Mutating a minibinder against a mycobacterial MmoB/DmpM family protein

The target was an MmoB/DmpM family protein from Mycobacteriaceae.

Target sequence: MTEIEPRVRMVGIDLQDTDEARSIIDALEQDNPDAVIRRMPGMVKVQGPRKLVLLRSTVEELRGQEWDTQDLQLSLISLSGNVSSWDEDEIVLEWEH

Starting binder: SLSKKEIYDIMKEMFEEKRSLLSEYNIRIFEEYLKLVEEEENPDAVAEIFYFFKKYYRFLFGQ

A model of the two together, with the target as the first chain:
Amino acid sequence: MTEIEPRVRMVGIDLQDTDEARSIIDALEQDNPDAVIRRMPGMVKVQGPRKLVLLRSTVEELRGQEWDTQDLQLSLISLSGNVSSWDEDEIVLEWEH
Amino acid sequence: SLSKKEIYDIMKEMFEEKRSLLSEYNIRIFEEYLKLVEEEENPDAVAEIFYFFKKYYRFLFGQ
Repeated sequence: MTEIEPRVRMVGIDLQDTDEARSIIDALEQDNPDAVIRRMPGMVKVQGPRKLVLLRSTVEELRGQEWDTQDLQLSLISLSGNVSSWDEDEIVLEWEH
Repeated sequence: SLSKKEIYDIMKEMFEEKRSLLSEYNIRIFEEYLKLVEEEENPDAVAEIFYFFKKYYRFLFGQ
């Protein structure tokens, strides 16, 4: 019997491939174990099923210094999904429909 | 749908049109996109590389 997996709604963050973005990408991987990373020249695509969470605390731990969640905008190429939270502690993308 | 050759030719034309405006860093990035398409045999993967190329191009040039 062929196994059929239901289609999963993905959310995504596309980031510039810069030194600043590296800790952000690593934090996304650490806090979203189901995330899939696709690397292309100049950019990195991070996708997760239904939800992605970017935690300030994890980014700061990996950077070794403070990081403002608003500074995600400096590396951000595009978002796919709905931003359900963007405060001082976290940025959350969720599938709305 | 576009063939691999057509996609490559479009990408090269877009790249060469803007080459004089690009930093050395971004010239290497566009050269890498062209190499990825050239080396890829799967048509769906070629189309995906082209999609990302256009996204990065639009990010740089606001188009």

All structures and binding effects described here were computed, and none has been tested by experiment.

Step 1. Y56R replaced a tyrosine in the binder's third helix that lay against target G42. The variant was predicted to be strongly detrimental. It could not be placed reliably on the target, perhaps because a flexible, charged side chain is a poor substitute for a flat ring over glycine.

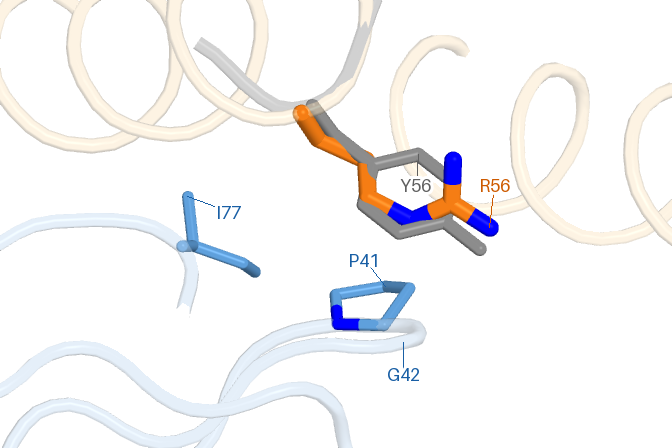
Y56R near target P41, G42 and I77, with the old side chain gray, the new one orange and target residues blue. Each close-up shows one of several predicted models, with close polar atoms joined by dashes; the text follows the consensus of the predictions, so the two can differ.

Step 2. F30L and Y33F changed the second helix, where F30 had no consistent target contact and Y33 touched target M40 and P41, hydrogen bonding to the P41 backbone. The predicted effect on binding was unfavorable. F33 kept the nonpolar contacts but lacked the hydrogen bond, a plausible cause, although L30, still off the interface, may have contributed.

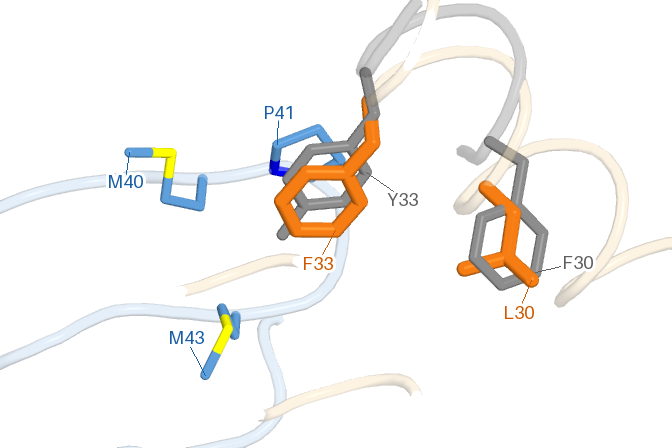
Y33F and F30L, with target M40, P41 and M43.

Step 3. F59I replaced a ring resting on target Q16 and I77. Affinity was expected to decrease. I59 reached only I77, and binder I29 lost target G42, suggesting that a short, branched side chain spans this site poorly.

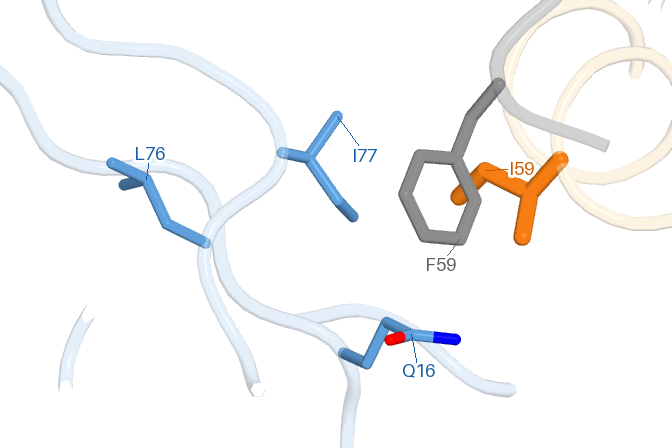
F59I, with target Q16, L76 and I77.

Step 4. F52W and K55R came together. F52 had contacted target M40, M43 and K45, while K55 touched target M43 and I77 and formed a salt bridge with D14. The pair lowered predicted affinity. W52 added target R38, and R55 kept the bridge but traded its packing for a hydrogen bond to target S78. These contacts offered no clear explanation.

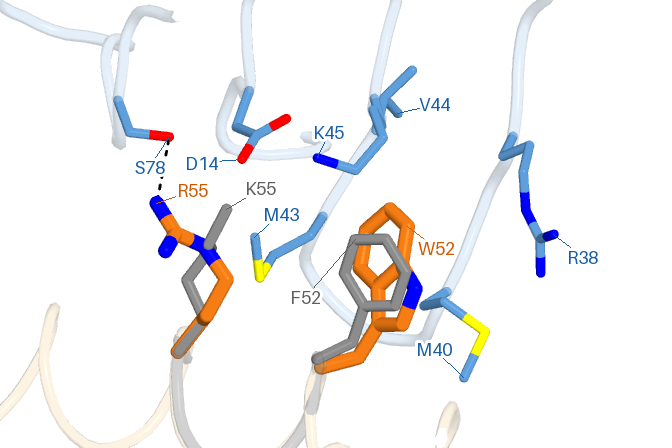
F52W and K55R, with target D14, R38, M40, M43, V44, K45 and S78.

Step 5. K55R was next paired with Y25R, at a tyrosine hydrogen bonded to the backbone of target D17. The predicted effect was inconsequential. R25 preserved that bond, and this time R55 stayed against target M43 and I77 without bridging to D14, hinting that the bridge was dispensable.

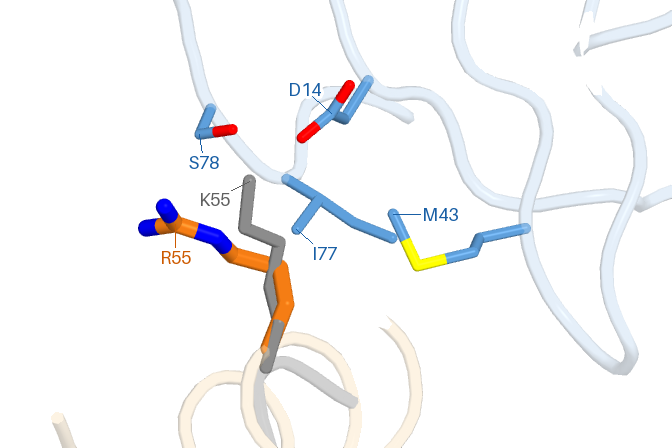
K55R, with target D14, M43, I77 and S78.

Step 6. Y33K put lysine in place of the ring that covered target M40 and P41 and bonded to the backbone there. The prediction was strongly unfavorable. No dependable binding arrangement emerged, probably because a slender, charged chain suits this nonpolar patch poorly.

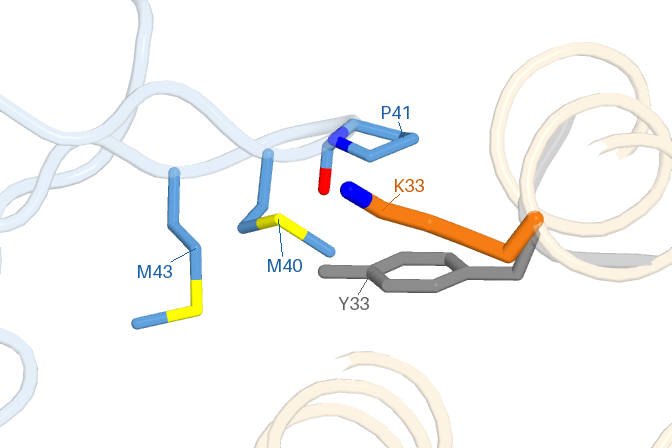
Y33K superimposed on the earlier design's pose, with target M40, P41 and M43.

Step 7. F59H exchanged the phenyl ring on target Q16 and I77 for imidazole. Affinity was expected to stay put. H59 retained both partners, so a flat shape seemed to matter more than hydrophobicity.

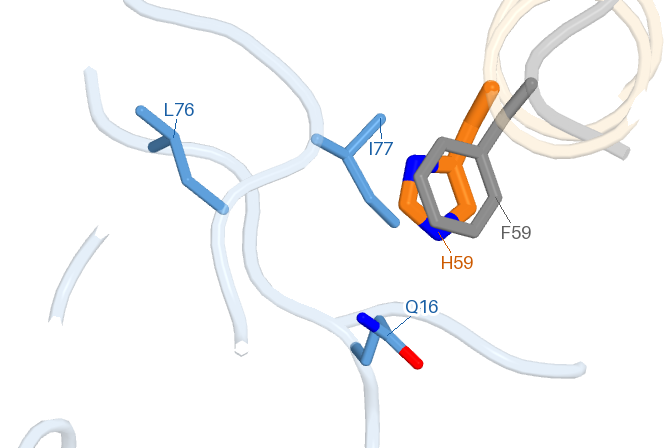
F59H, with target Q16, L76 and I77.

Step 8. F59Y added a hydroxyl to that same ring beside target Q16 and I77. Predicted affinity was about the same. Y59 kept the packing and hydrogen bonded to Q16, a gain possibly offset by the cost of displacing water.

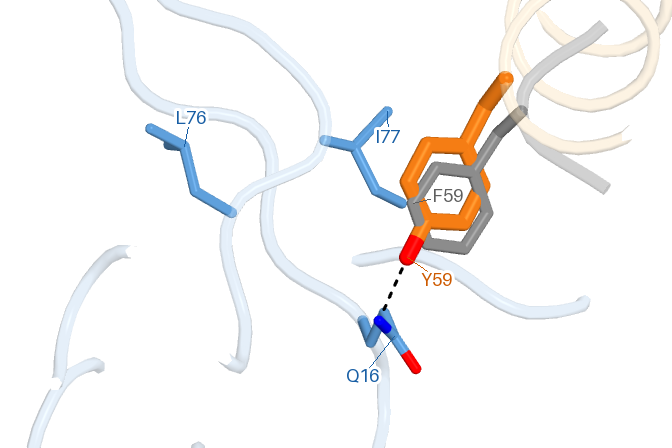
F59Y, with target Q16, L76 and I77.

Step 9. Y33V and L36W altered Y33, on target M40 and P41, and L36, on P41. The computed verdict was strongly detrimental. V33 touched only P41, without the hydrogen bond, while W36 reached M40 and P41. The binder shifted, parting its I49, F52 and Y56 from target M40, K45 and G42, respectively. Bulk at 36 apparently could not stand in for the ring at 33.

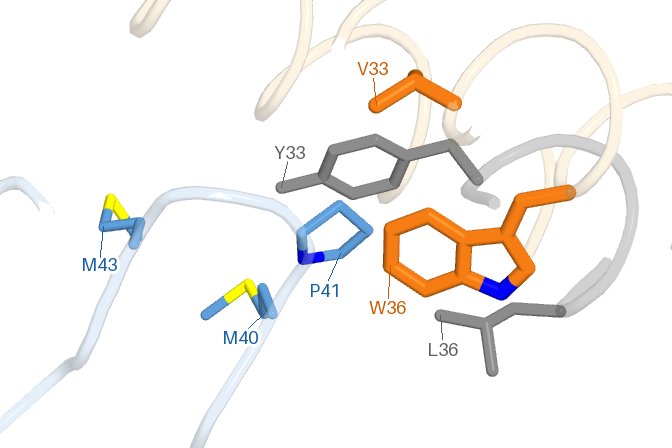
Y33V and L36W, with target M40, P41 and M43.

Step 10. Y56N and F59L removed the rings over target G42 and over Q16 and I77, respectively. The modelled effect on binding was very unfavorable. N56 hydrogen bonded to the target P41 backbone but left G42, whereas L59 kept its partners. That pointed to position 56, though neither mutation was tried alone.

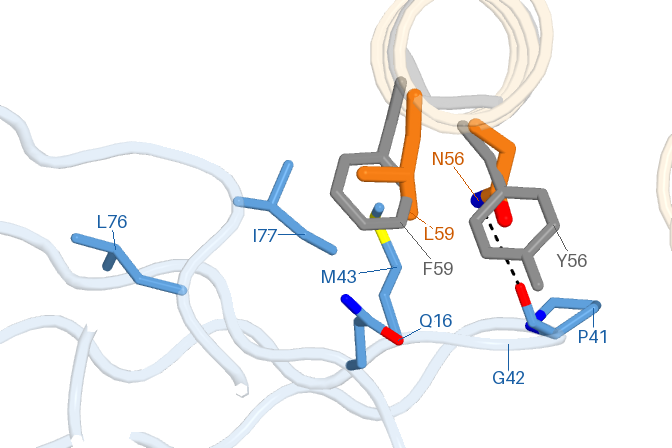
Y56N and F59L, with target Q16, P41, G42, M43, L76 and I77.

Step 11. I49L moved a branch on the side chain contacting target M40. Affinity was predicted to hold steady. L49 only grazed M40, and binder Y56 gained a hydrogen bond to target Q16, so the M40 contact was either minor or compensated. The starting binder remained the current lead.

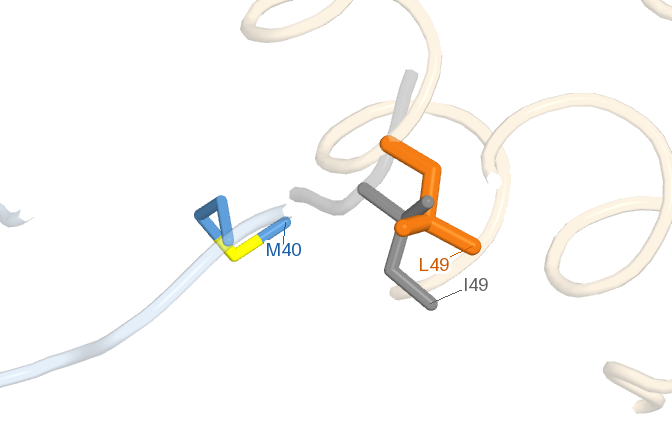
I49L, with target M40.

Step 12. Y33W and K55A changed the ring on target M40 and P41 and the lysine contacting target D14, M43 and I77. They raised predicted affinity, and this variant became the current lead. W33 kept the packing and the P41 backbone bond, presumably through its indole NH. A55 gave up the salt bridge and only brushed I77. Binder F59 gained target S75 and L76, while binder I49 lost M40. The broader ring may have fitted better, or alanine may have let the helix settle; their contributions were not separated.

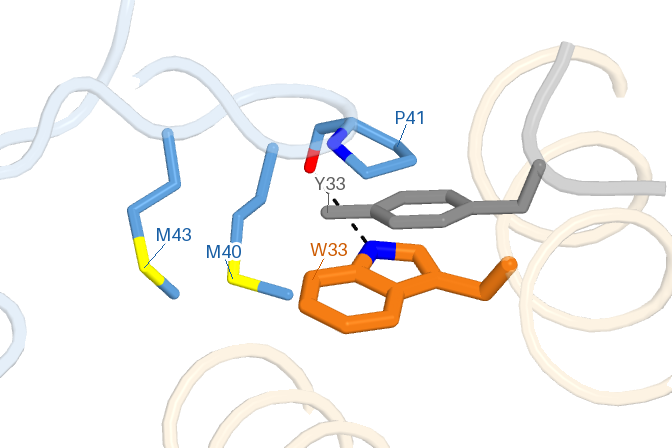
Y33W, with target M40, P41 and M43.

Step 13. E48M and Y56M replaced a glutamate paired with target R38 and a tyrosine that, in the current lead, touched target G42, M43 and I77. The variant was predicted to be highly detrimental. Its placement on the target was unreliable, consistent with a need for the ring at 56, though losing the glutamate could also have mattered.

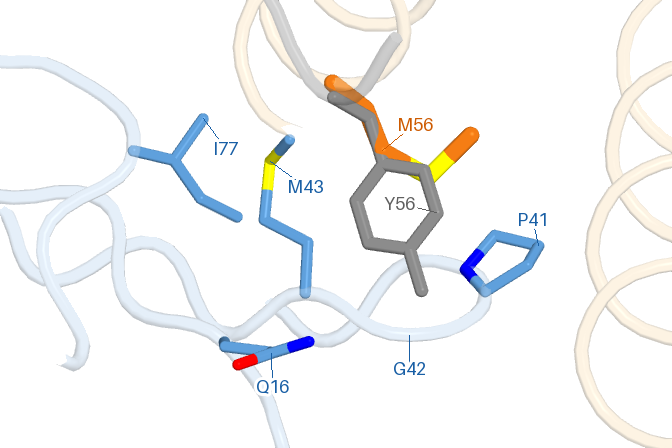
Y56M, with target Q16, P41, G42, M43 and I77.

Step 14. W33Y and F52Y restored tyrosine over target M40 and P41 and added a hydroxyl to the ring on target M40, M43 and K45. The computed call was unfavorable. Y33 kept its P41 interactions but missed M40, while Y52 held its contacts and hydrogen bonded to K45. Reduced coverage of M40 was one possible reason.

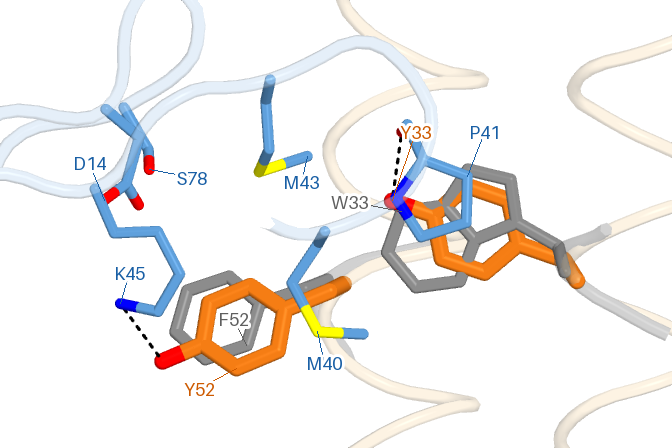
F52Y and W33Y, with target D14, M40, P41, M43, K45 and S78.

Step 15. I29P and W33F altered I29, against target P41 and G42, and W33, on M40 and P41. Affinity was expected to fall sharply. P29 kept its contacts, but F33 lost M40 and the backbone bond, and binder F59 left target S75. Proline may also have strained the helix.

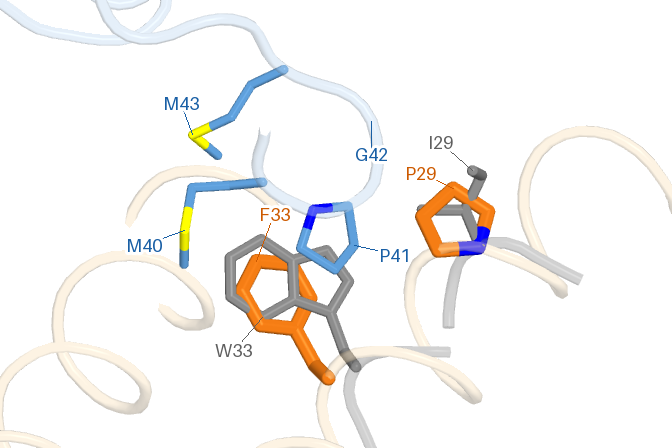
W33F and I29P, with target M40, P41, G42 and M43.

Step 16. F52D put a small acid in place of the ring on target M40, M43 and K45. It raised predicted affinity and was carried into the current lead alongside W33 and A55. D52 lost M40 but still touched M43 and K45, forming a salt bridge with the lysine. That pairing probably outweighed both the nearby like charge of target D14 and the loss of binder E48's bridge to target R38.

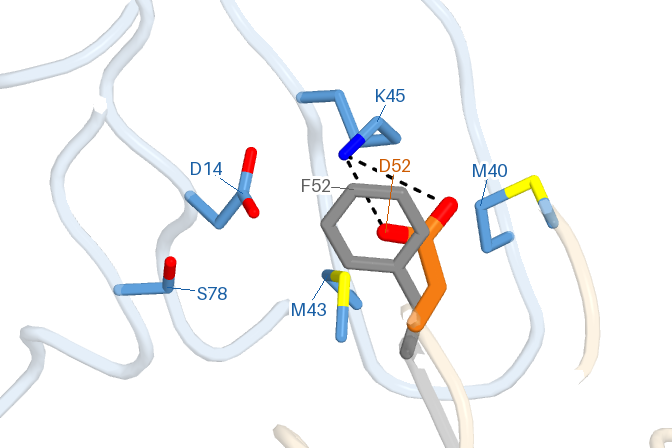
F52D, with target D14, M40, M43, K45 and S78.

Step 17. I29Y and D52Y placed rings at the isoleucine on target P41 and G42 and the aspartate paired with target K45. The predicted verdict was strongly detrimental. Y29 kept the same partners, Y52 regained target M40 and hydrogen bonded to K45, and the bridge from binder E48 to target R38 returned. Losing the charge pair with K45 likely hurt, though bulk at 29 may have too.

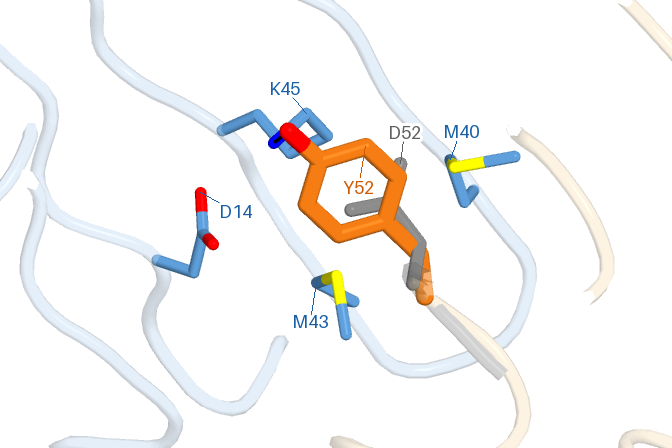
D52Y, with target D14, M40, M43 and K45.

Step 18. W33L and L36V shrank W33, which now covered target M40, P41 and M43, and L36, on P41. The predicted effect was very unfavorable. L33 retained only P41, without the backbone bond, and V36 merely skimmed M40 and P41. Binder E48, I49 and F59 picked up target R38, M40 and L74, respectively, but this apparently could not make up for the thinner cover around P41.

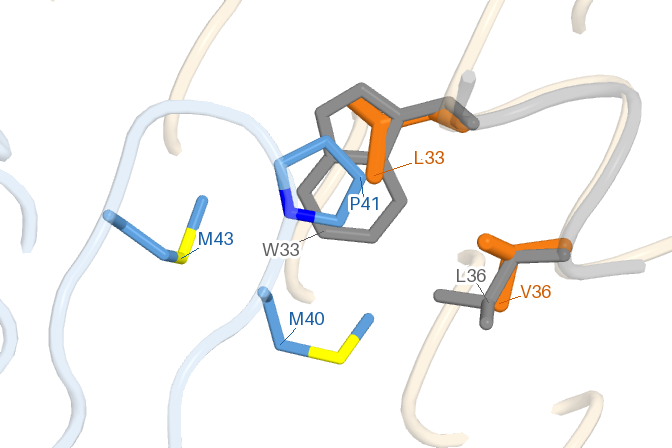
W33L and L36V, with target M40, P41 and M43.

The best design came from step 16 and carried Y33W, F52D and K55A. It was predicted to bind far better than the starting binder, with a confidently modelled interface.

Final binder: SLSKKEIYDIMKEMFEEKRSLLSEYNIRIFEEWLKLVEEEENPDAVAEIFYDFKAYYRFLFGQ

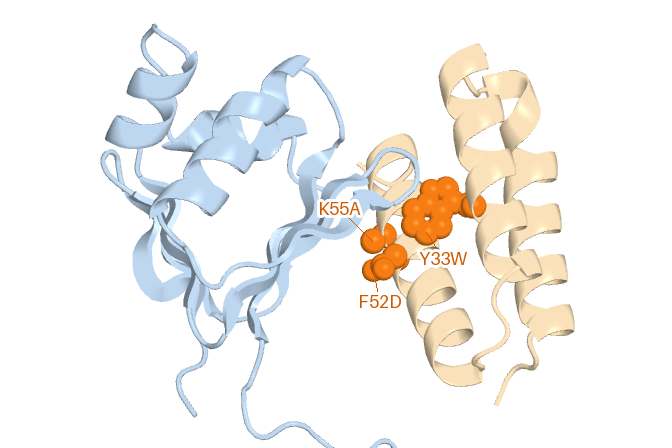
The final complex, with the target pale blue, the binder pale orange and side chains that differ from the start as orange spheres.

The predictions favored a binder that enclosed the target's M40–M43 stretch. Binder position 33 called for a large aromatic able to donate a hydrogen bond to the target P41 backbone, with tryptophan in the best design and binder I29, E32 and L36 surrounding the same proline. Tyrosine was preferred at 56, over target G42, M43 and I77. A flat ring suited 59, beside target Q16 and I77, whether phenylalanine, histidine or tyrosine. At 52, aspartate facing target K45 beat phenylalanine, and alanine served at 55, at least alongside W33.

The changes to avoid, on these predictions, were removing the ring at 33 or 56, dropping the hydrogen bond donor at 33, and putting isoleucine at 59. Substitutions at 29 and 36, and larger rings at 52, also fared poorly, but were only tried alongside other mutations.